# A minibinder for an ArsR-family transcriptional regulator

The target is an ArsR-family DNA-binding transcriptional regulator from Actinomycetes, or possibly one domain of it.

Target sequence: MTQDLDVRLLGVDELTSPADRARLLAPQLKALGDPNRLHLVLLLAEGPATVRELTDASGMGQTLVSHHLAPLREEGLVAVTPRGRSNVYALCCEALAGPVKTLATLAALTPEGADACCR

Starting binder sequence: SPFAEALLTLLTVIARIFEVKRQLANGEPVSPETVRETEEALEEADRAFDVAFAEEVRRRREAAHQ

In silico complex, binder last:
Amino acid sequence: MTQDLDVRLLGVDELTSPADRARLLAPQLKALGDPNRLHLVLLLAEGPATVRELTDASGMGQTLVSHHLAPLREEGLVAVTPRGRSNVYALCCEALAGPVKTLATLAALTPEGADACCR
Amino acid sequence: SPFAEALLTLLTVIARIFEVKRQLANGEPVSPETVRETEEALEEADRAFDVAFAEEVRRRREAAHQ
């Protein structure tokens, strides 16, 4: 059935199928699913930082830090703002909350789905 | 920072719950108390994350306007 636009405007999230949600979330989860990138995310959760500051805090080399910041920026999980000749990276807390809350929701399904999975 | 602590705590509890689910799926013994404790920890960590997240967003908005 062709979806009428007026029926859908009241429940915008209802237009998103499980497949569409997976398509949107998978790249973000893949970006977070690397030990180095997750380390950088946790450092940026403390506050904005330059590549040099992240290098000092993580122990990674500057090239490796820059390499891992790119996928995080591409997926909208970090933003970059110029500060003089340096770039300051900041965590996009709103963007990060989506993947994290989705995982928390899936973890909370244990009471109802556990018997189906554990048979 | 409170936001960083809440984020790490929630991710840690999520990982623990998925490990408990893996143990149950493999037929490993998991006490009912362990299941309850991890579920309660998730509820608390999730609630604490919501509080810390709202505060962090507010803090960053104020910094951006200064």

Every structure and binding outcome described here comes from a prediction model, and none has been measured.

## The binder's face toward target residues 91 to 101

Q: What do the edits F3W, F18W, L24E and F53H do to the starting binder?

A: They are predicted to impair binding severely, leaving no reliable bound structure, so the start remains the running best. There, binder F3 rests on target A45, L91 and C93, F18 on target L106 and A107, and F53 on target C93, E94 and A97. Binder L24 has no lasting contact. Tryptophan may crowd these surfaces, and histidine is more polar than phenylalanine, but no single edit can be blamed.

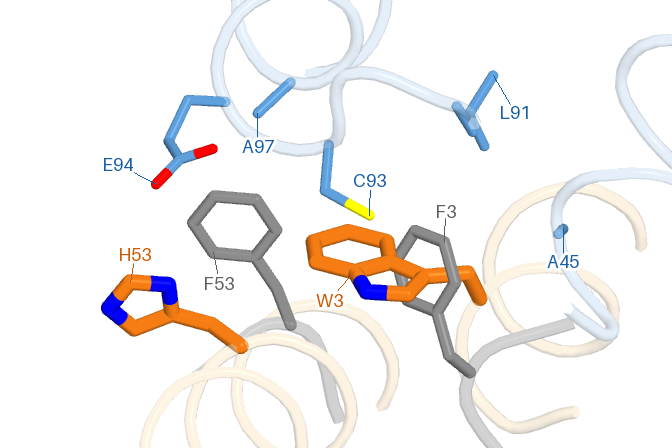
F3W and F53H, overlaid on the earlier pose near target A45, L91, C93, E94 and A97, with old side chains gray, new ones orange and target residues blue. Dashes in these pictures mark polar contacts in a single prediction; the text goes by what most predictions agree on, which may be fewer bonds.

Q: How does the binder fare with F3M, L42A and V57I?

A: This step is expected to hurt badly, and its docking is uncertain. Methionine replaces the flat ring at binder position 3, while alanine removes most of the side chain that binder L42 lays on target A107 and A108. Both could cost nonpolar contact. Binder V57 only grazes target E94.

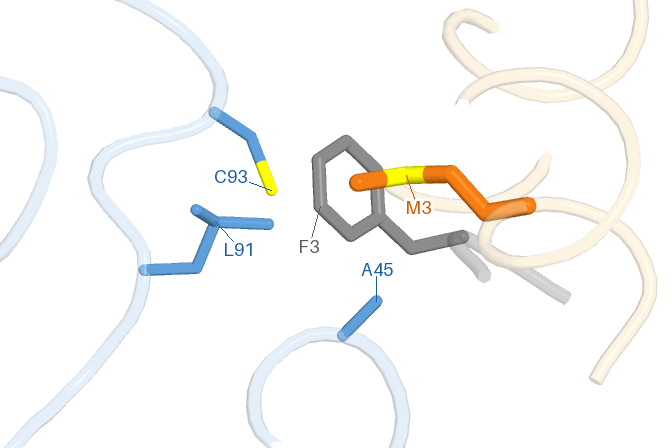
F3M beside target A45, L91 and C93.

Q: What follows from L42Q, F49L and F53V?

A: Binding is predicted to be greatly impaired, with no dependable placement. Glutamine brings a polar group to target A107 and A108. The other edits shrink binder F49, which lies against target K101, and its neighbour F53, so several contacts may weaken at once.

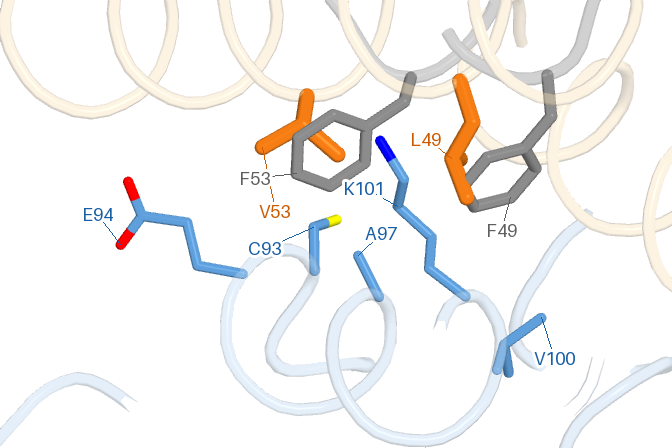
F53V and F49L near target C93, E94, A97, V100 and K101.

Q: What about L11M with D50E?

A: The pair is predicted to be very harmful. In the running best, binder L11 touches target V100, and binder D50 forms a salt bridge with target K101. Both edits preserve the general chemistry, so side-chain shape or reach may matter, but there is no trustworthy new complex to check.

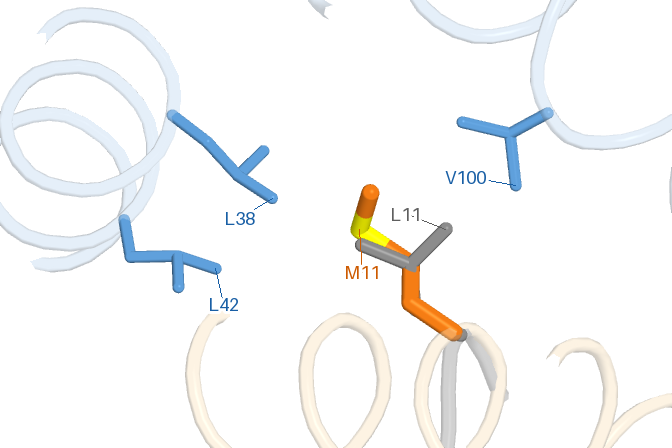
L11M near target L38, L42 and V100.

Q: How do A4R and F53H affect binding?

A: They are expected to hurt greatly, and the binder finds no clear position. Binder A4 sits against target A45 and E46. Arginine could in principle pair with that glutamate, but may need more room than the site offers. The polar histidine at binder position 53 is an equally possible cause.

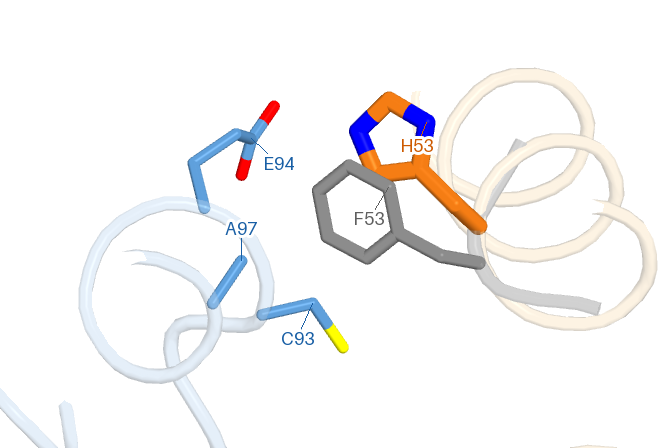
F53H, overlaid on the earlier pose beside target C93, E94 and A97.

Q: What happens with L7M, A25I and F49L?

A: A large impairment is predicted, with no convincing docking. Binder L7 fits among target L42, L96 and V100, a nonpolar patch that may suit branched leucine better than flexible methionine. F49L again removes the ring beside target K101, while binder A25 has no regular contact to lose.

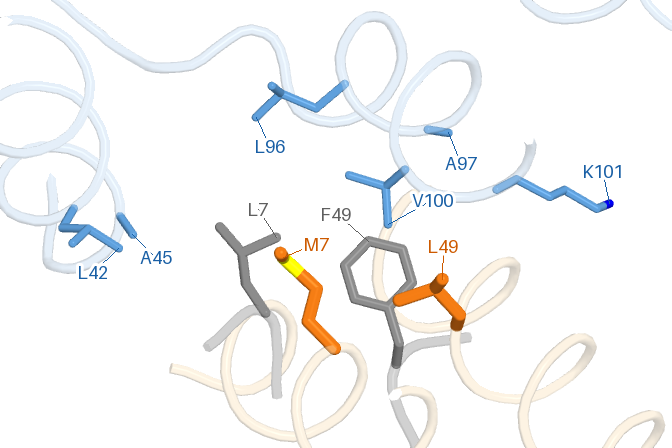
L7M and F49L near target L42, L96, V100 and K101.

Q: Where do E39W, F53D and R60F lead?

A: They are predicted to impair binding sharply, and the arrangement is unresolved. Aspartate at binder position 53 would face the acidic target E94, which may repel it. Phenylalanine cannot replace the hydrogen bond from binder R60 to the backbone of target L91. Binder E39 only brushes target T110.

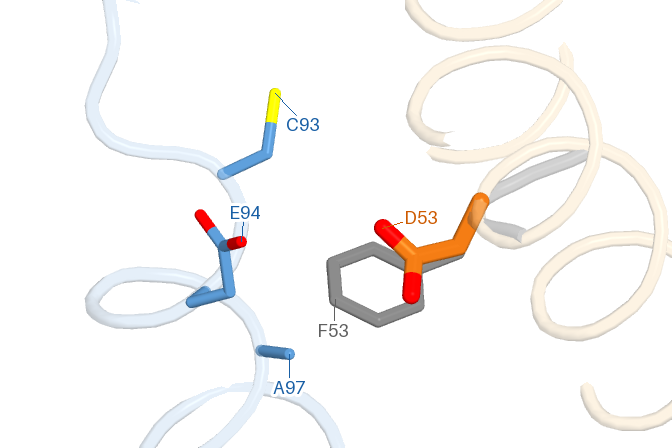
F53D, overlaid on the earlier pose beside target C93, E94 and A97.

Q: What is the effect of F3W, E39T, F49Y and V57Y?

A: This set is predicted to be highly harmful and yields no credible complex. Three edits enlarge binder side chains facing target C93, K101 and E94, at positions 3, 49 and 57 respectively. Crowding is plausible, though its location is unknown.

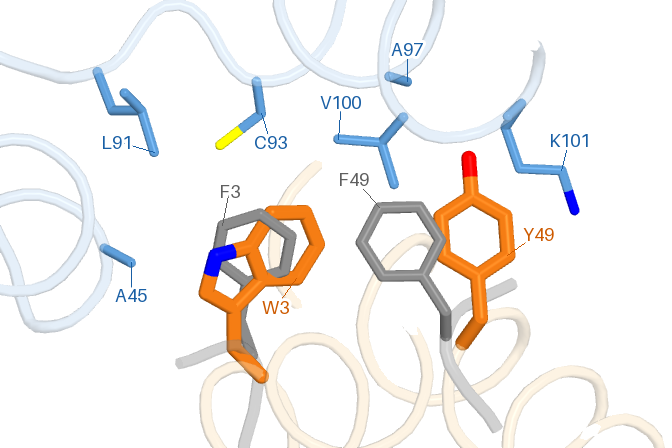
F49Y and F3W, overlaid on the earlier pose near target A45, L91, C93, A97 and K101.

## Along the binder's first helix and its partner

Q: How do A4E, L10M, F18L and V57A turn out?

A: They are expected to hurt substantially, leaving the binder's placement in doubt. A4E puts a negative charge next to target E46, and F18L reduces the side chain covering target L106 and A107. The other edits alter binder L10, which touches target V100, and the marginal V57.

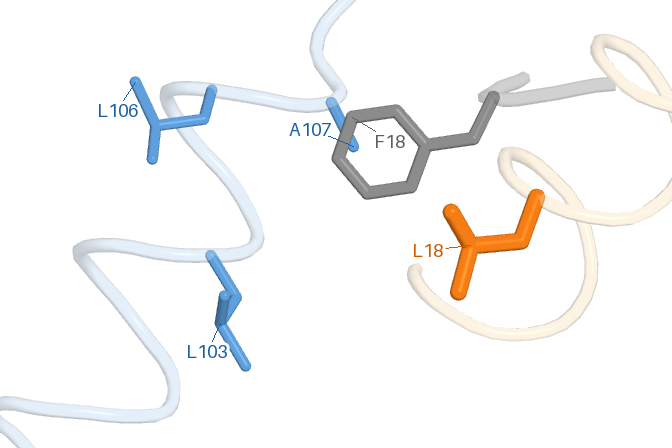
F18L beside target L103, L106 and A107.

Q: What comes of L10F, L11F, L24P and D50N?

A: Binding is predicted to be severely impaired, with no firm docking. Both binder leucines on target V100 grow into rings, and asparagine lacks the charge for a salt bridge with target K101. Proline may also disrupt the binder's first helix, even though position 24 has no stable target contact.

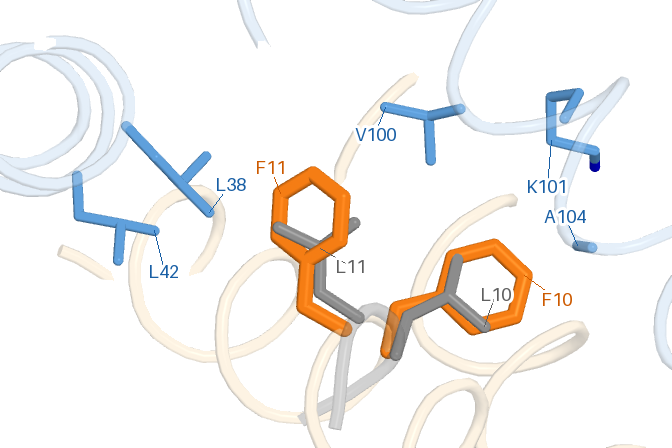
L11F and L10F near target L38, L42, V100, K101 and A104.

Q: And F3V together with R60Y?

A: These edits are expected to hurt a great deal, and no reliable complex emerges. Binder F3 and R60 both reach target L91, through packing and a backbone hydrogen bond respectively. Valine is much shorter than phenylalanine and tyrosine is shaped differently from arginine, so both contacts may be lost.

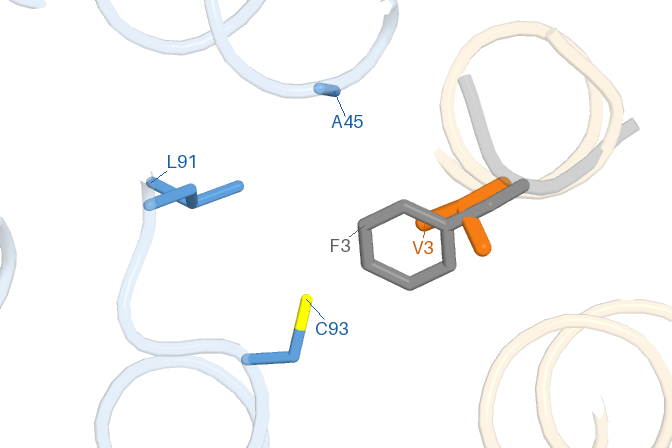
F3V, overlaid on the earlier pose beside target A45, L91 and C93.

Q: What do I17G, F53I and V57I do?

A: They are predicted to improve binding, and all three enter the running best. Binder I53 keeps only target A97 of the old ring's partners, while I57 now packs against target E94. Binder G17 merely grazes target A107 and L109.

Nearby, binder V20 and K21 gain contact with target L109, and K21 shifts a backbone hydrogen bond from target A107 to A108. Binder L7 loses target V100. Removing the side chain at position 17 may let the target's loop settle closer, although the edits are not tested separately.

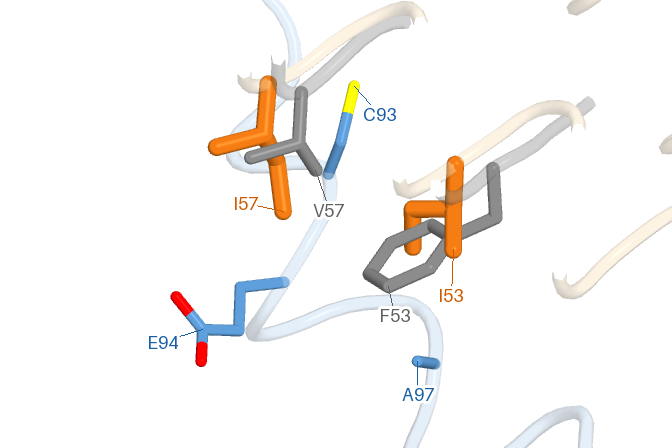
F53I and V57I beside target C93, E94 and A97.

## Around the target's loop at A108 and L109

Q: How does this running best respond to L10F, L11A, V35I and L42E?

A: The step is predicted to be very harmful, with an uncertain bound structure. Binder L42 now lies on target A104, A107 and A108, where a glutamate could be buried without a charged partner. The other edits disturb binder L10 and L11 on target V100, and binder V35 on target L109.

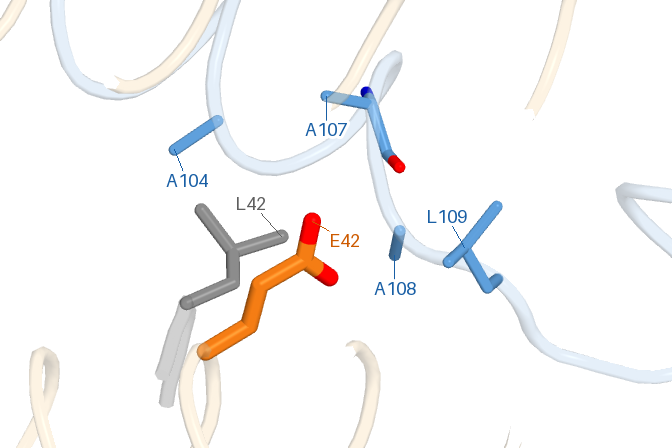
L42E, overlaid on the earlier pose near target A104, A107, A108 and L109.

Q: What about K21Y, L42Y and D46W?

A: They are predicted to impair binding heavily, leaving no dependable docking. Binder K21 hydrogen-bonds to the backbone of target L106 and A108 and touches target A107, L109 and C117. Tyrosine probably cannot reproduce that network. The other large rings replace binder L42 and the D46 salt bridge to target K101.

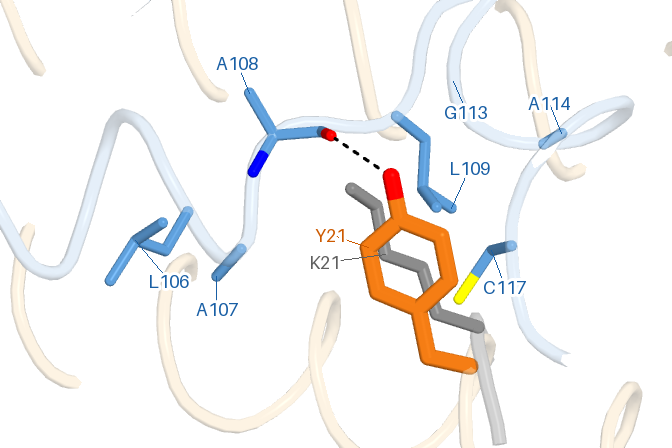
K21Y near target L106, A107, A108, L109 and C117.

Q: What results from G27V, V35Q, E39I and D46I?

A: The set is predicted to be harmless but brings no clear gain, and is not kept. Binder Q35 loses target L109. Binder I39 trades packing and a backbone hydrogen bond at target L109 for contact with A108, and binder I46 trades the K101 salt bridge for packing on target A104. Binder K21 now bonds to the backbone of target L109 instead of L106 and A108, while position 27 still has no lasting contact. Gains may offset losses, and the D46 salt bridge appears dispensable in this setting.

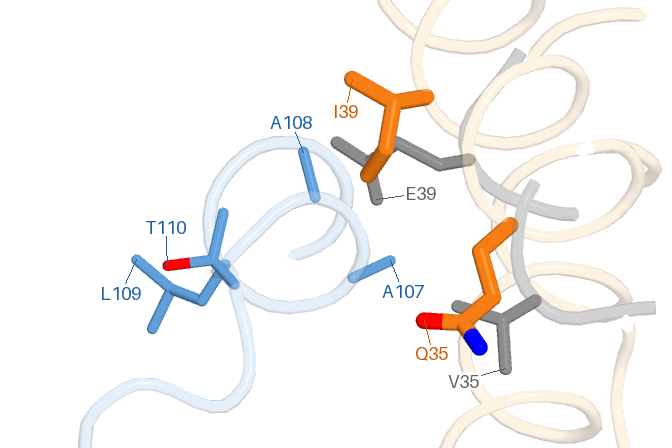
E39I and V35Q near target A107, A108, L109 and T110.

## Target C93 and V100 and their surroundings

Q: What do F3Y and I57V bring?

A: They are expected to help, and both join the running best. Binder Y3 keeps the ring's contacts with target A45, L91 and C93 and adds a hydrogen bond to the C93 backbone. Binder V57, restored to its starting identity, still touches target E94, as I53 now does. Binder L7 loses target L96, and binder F49 loses target A97. The new hydrogen bond is a plausible source of the gain, though the edits come together.

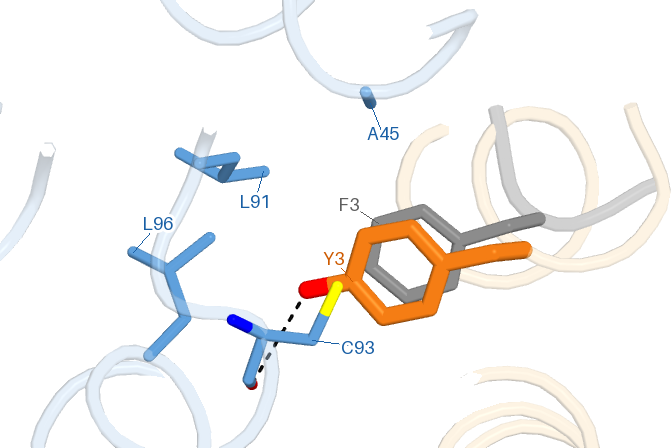
F3Y beside target A45, L91, C93 and L96.

Q: How do L11F and R47E fare?

A: They are predicted to impair binding and are dropped. Binder F11 reaches target L38 and L42 as well as V100, while binder position 47 has no persistent contact before or after. The contacts do not explain the loss, and show that touching more residues need not mean a better prediction.

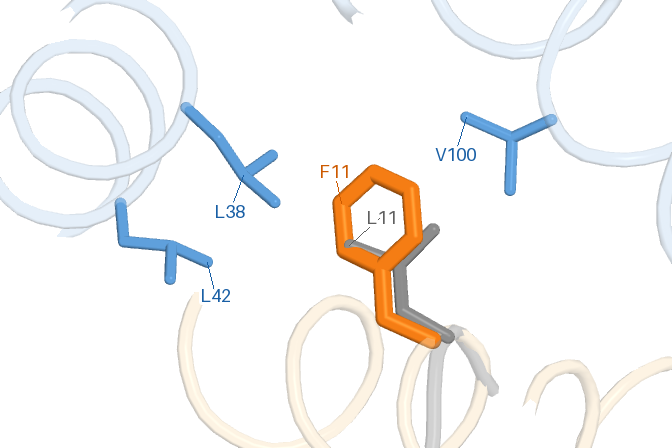
L11F beside target L38, L42 and V100.

Q: What is the outcome of L8Y, L10Y, E39N and I53L?

A: The combination is predicted to be helpful and becomes the running best. Binder Y10 extends from target V100 to A104, N39 adds a hydrogen bond to the backbone of target L109, and L53 touches target C93 as well as E94. Binder Y8 only skims target L42, where leucine packed.

Elsewhere, binder I14 gains target V100, binder F49 moves from target V100 to A97 and K101, and binder K21 loses a bond to target L106. Better packing and the new hydrogen bond may outweigh the losses, but no edit can take sole credit.

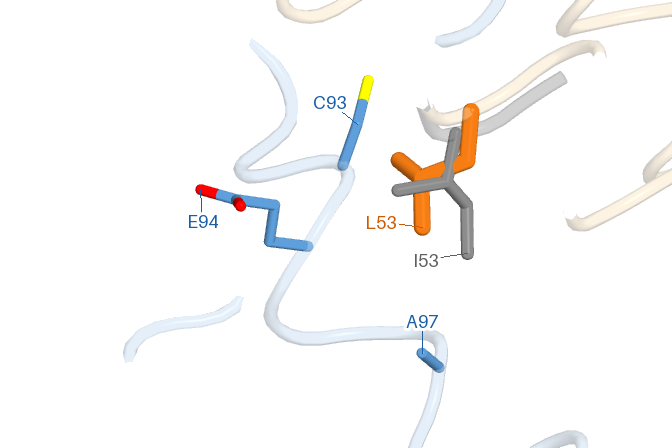
I53L beside target C93, E94 and A97.

Q: What happens with Y8E, K21R and D50Y?

A: They are expected to hurt severely, give no reliable complex and are not kept. Arginine retains the charge of binder K21, but its broader tip may fit poorly at the backbone of target A108. D50Y removes a salt bridge to target K101, and Y8E places a charge near the nonpolar target L42.

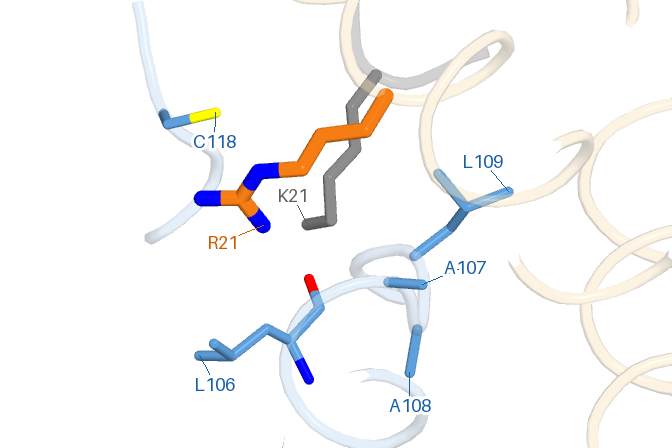
K21R, overlaid on the earlier pose near target L106, A107, A108 and L109.

## The whole interface

The best design overall carries F3Y, L8Y, L10Y, I17G, E39N and F53L. It is predicted to improve binding greatly over the start, and its interface is modelled with confidence.

Final binder sequence: SPYAEALYTYLTVIARGFEVKRQLANGEPVSPETVRETNEALEEADRAFDVALAEEVRRRREAAHQ

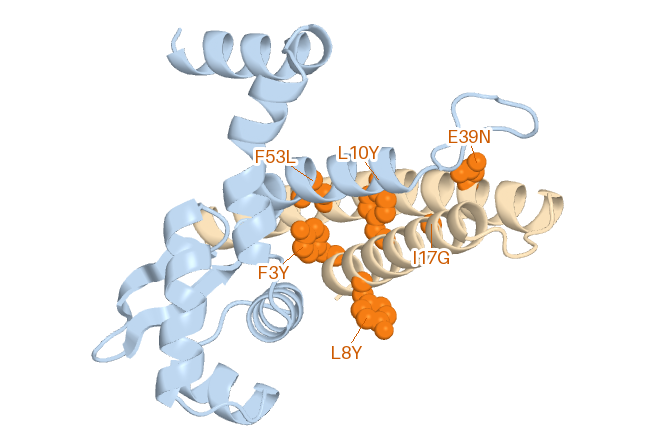
The final complex, with the target pale blue, the binder pale orange and side chains that differ from the start shown as orange spheres.

The predictions favor a largely nonpolar binder face anchored by hydrogen bonds to the target's backbone. At one end, binder Y3 covers target A45, L91 and C93 and bonds to C93, while binder R60 bonds to target L91. A small binder A4 and a leucine at position 7 fit against target A45 and L42 respectively.

In the middle, the predictions favor binder Y10 and I14 over target V100 and A104, F49 against target A97 and K101, and leucine or isoleucine at binder position 53. Binder D46 and D50 both pair with target K101, though D46 can be replaced in one combination.

At the other end, binder F18 and L42 cover target L106 to A108. Binder V20, V35 and T38 surround target L109, with glycine at position 17 perhaps making room, while binder K21 and N39 bond to the loop's backbone.

The predictions disfavor tryptophan or non-aromatic residues at binder position 3, polar residues at 53, and replacing binder L11, F18, K21, L42, F49, D50 or R60. Every step changes several residues, so these warnings rest on combinations and are not proven for any single edit.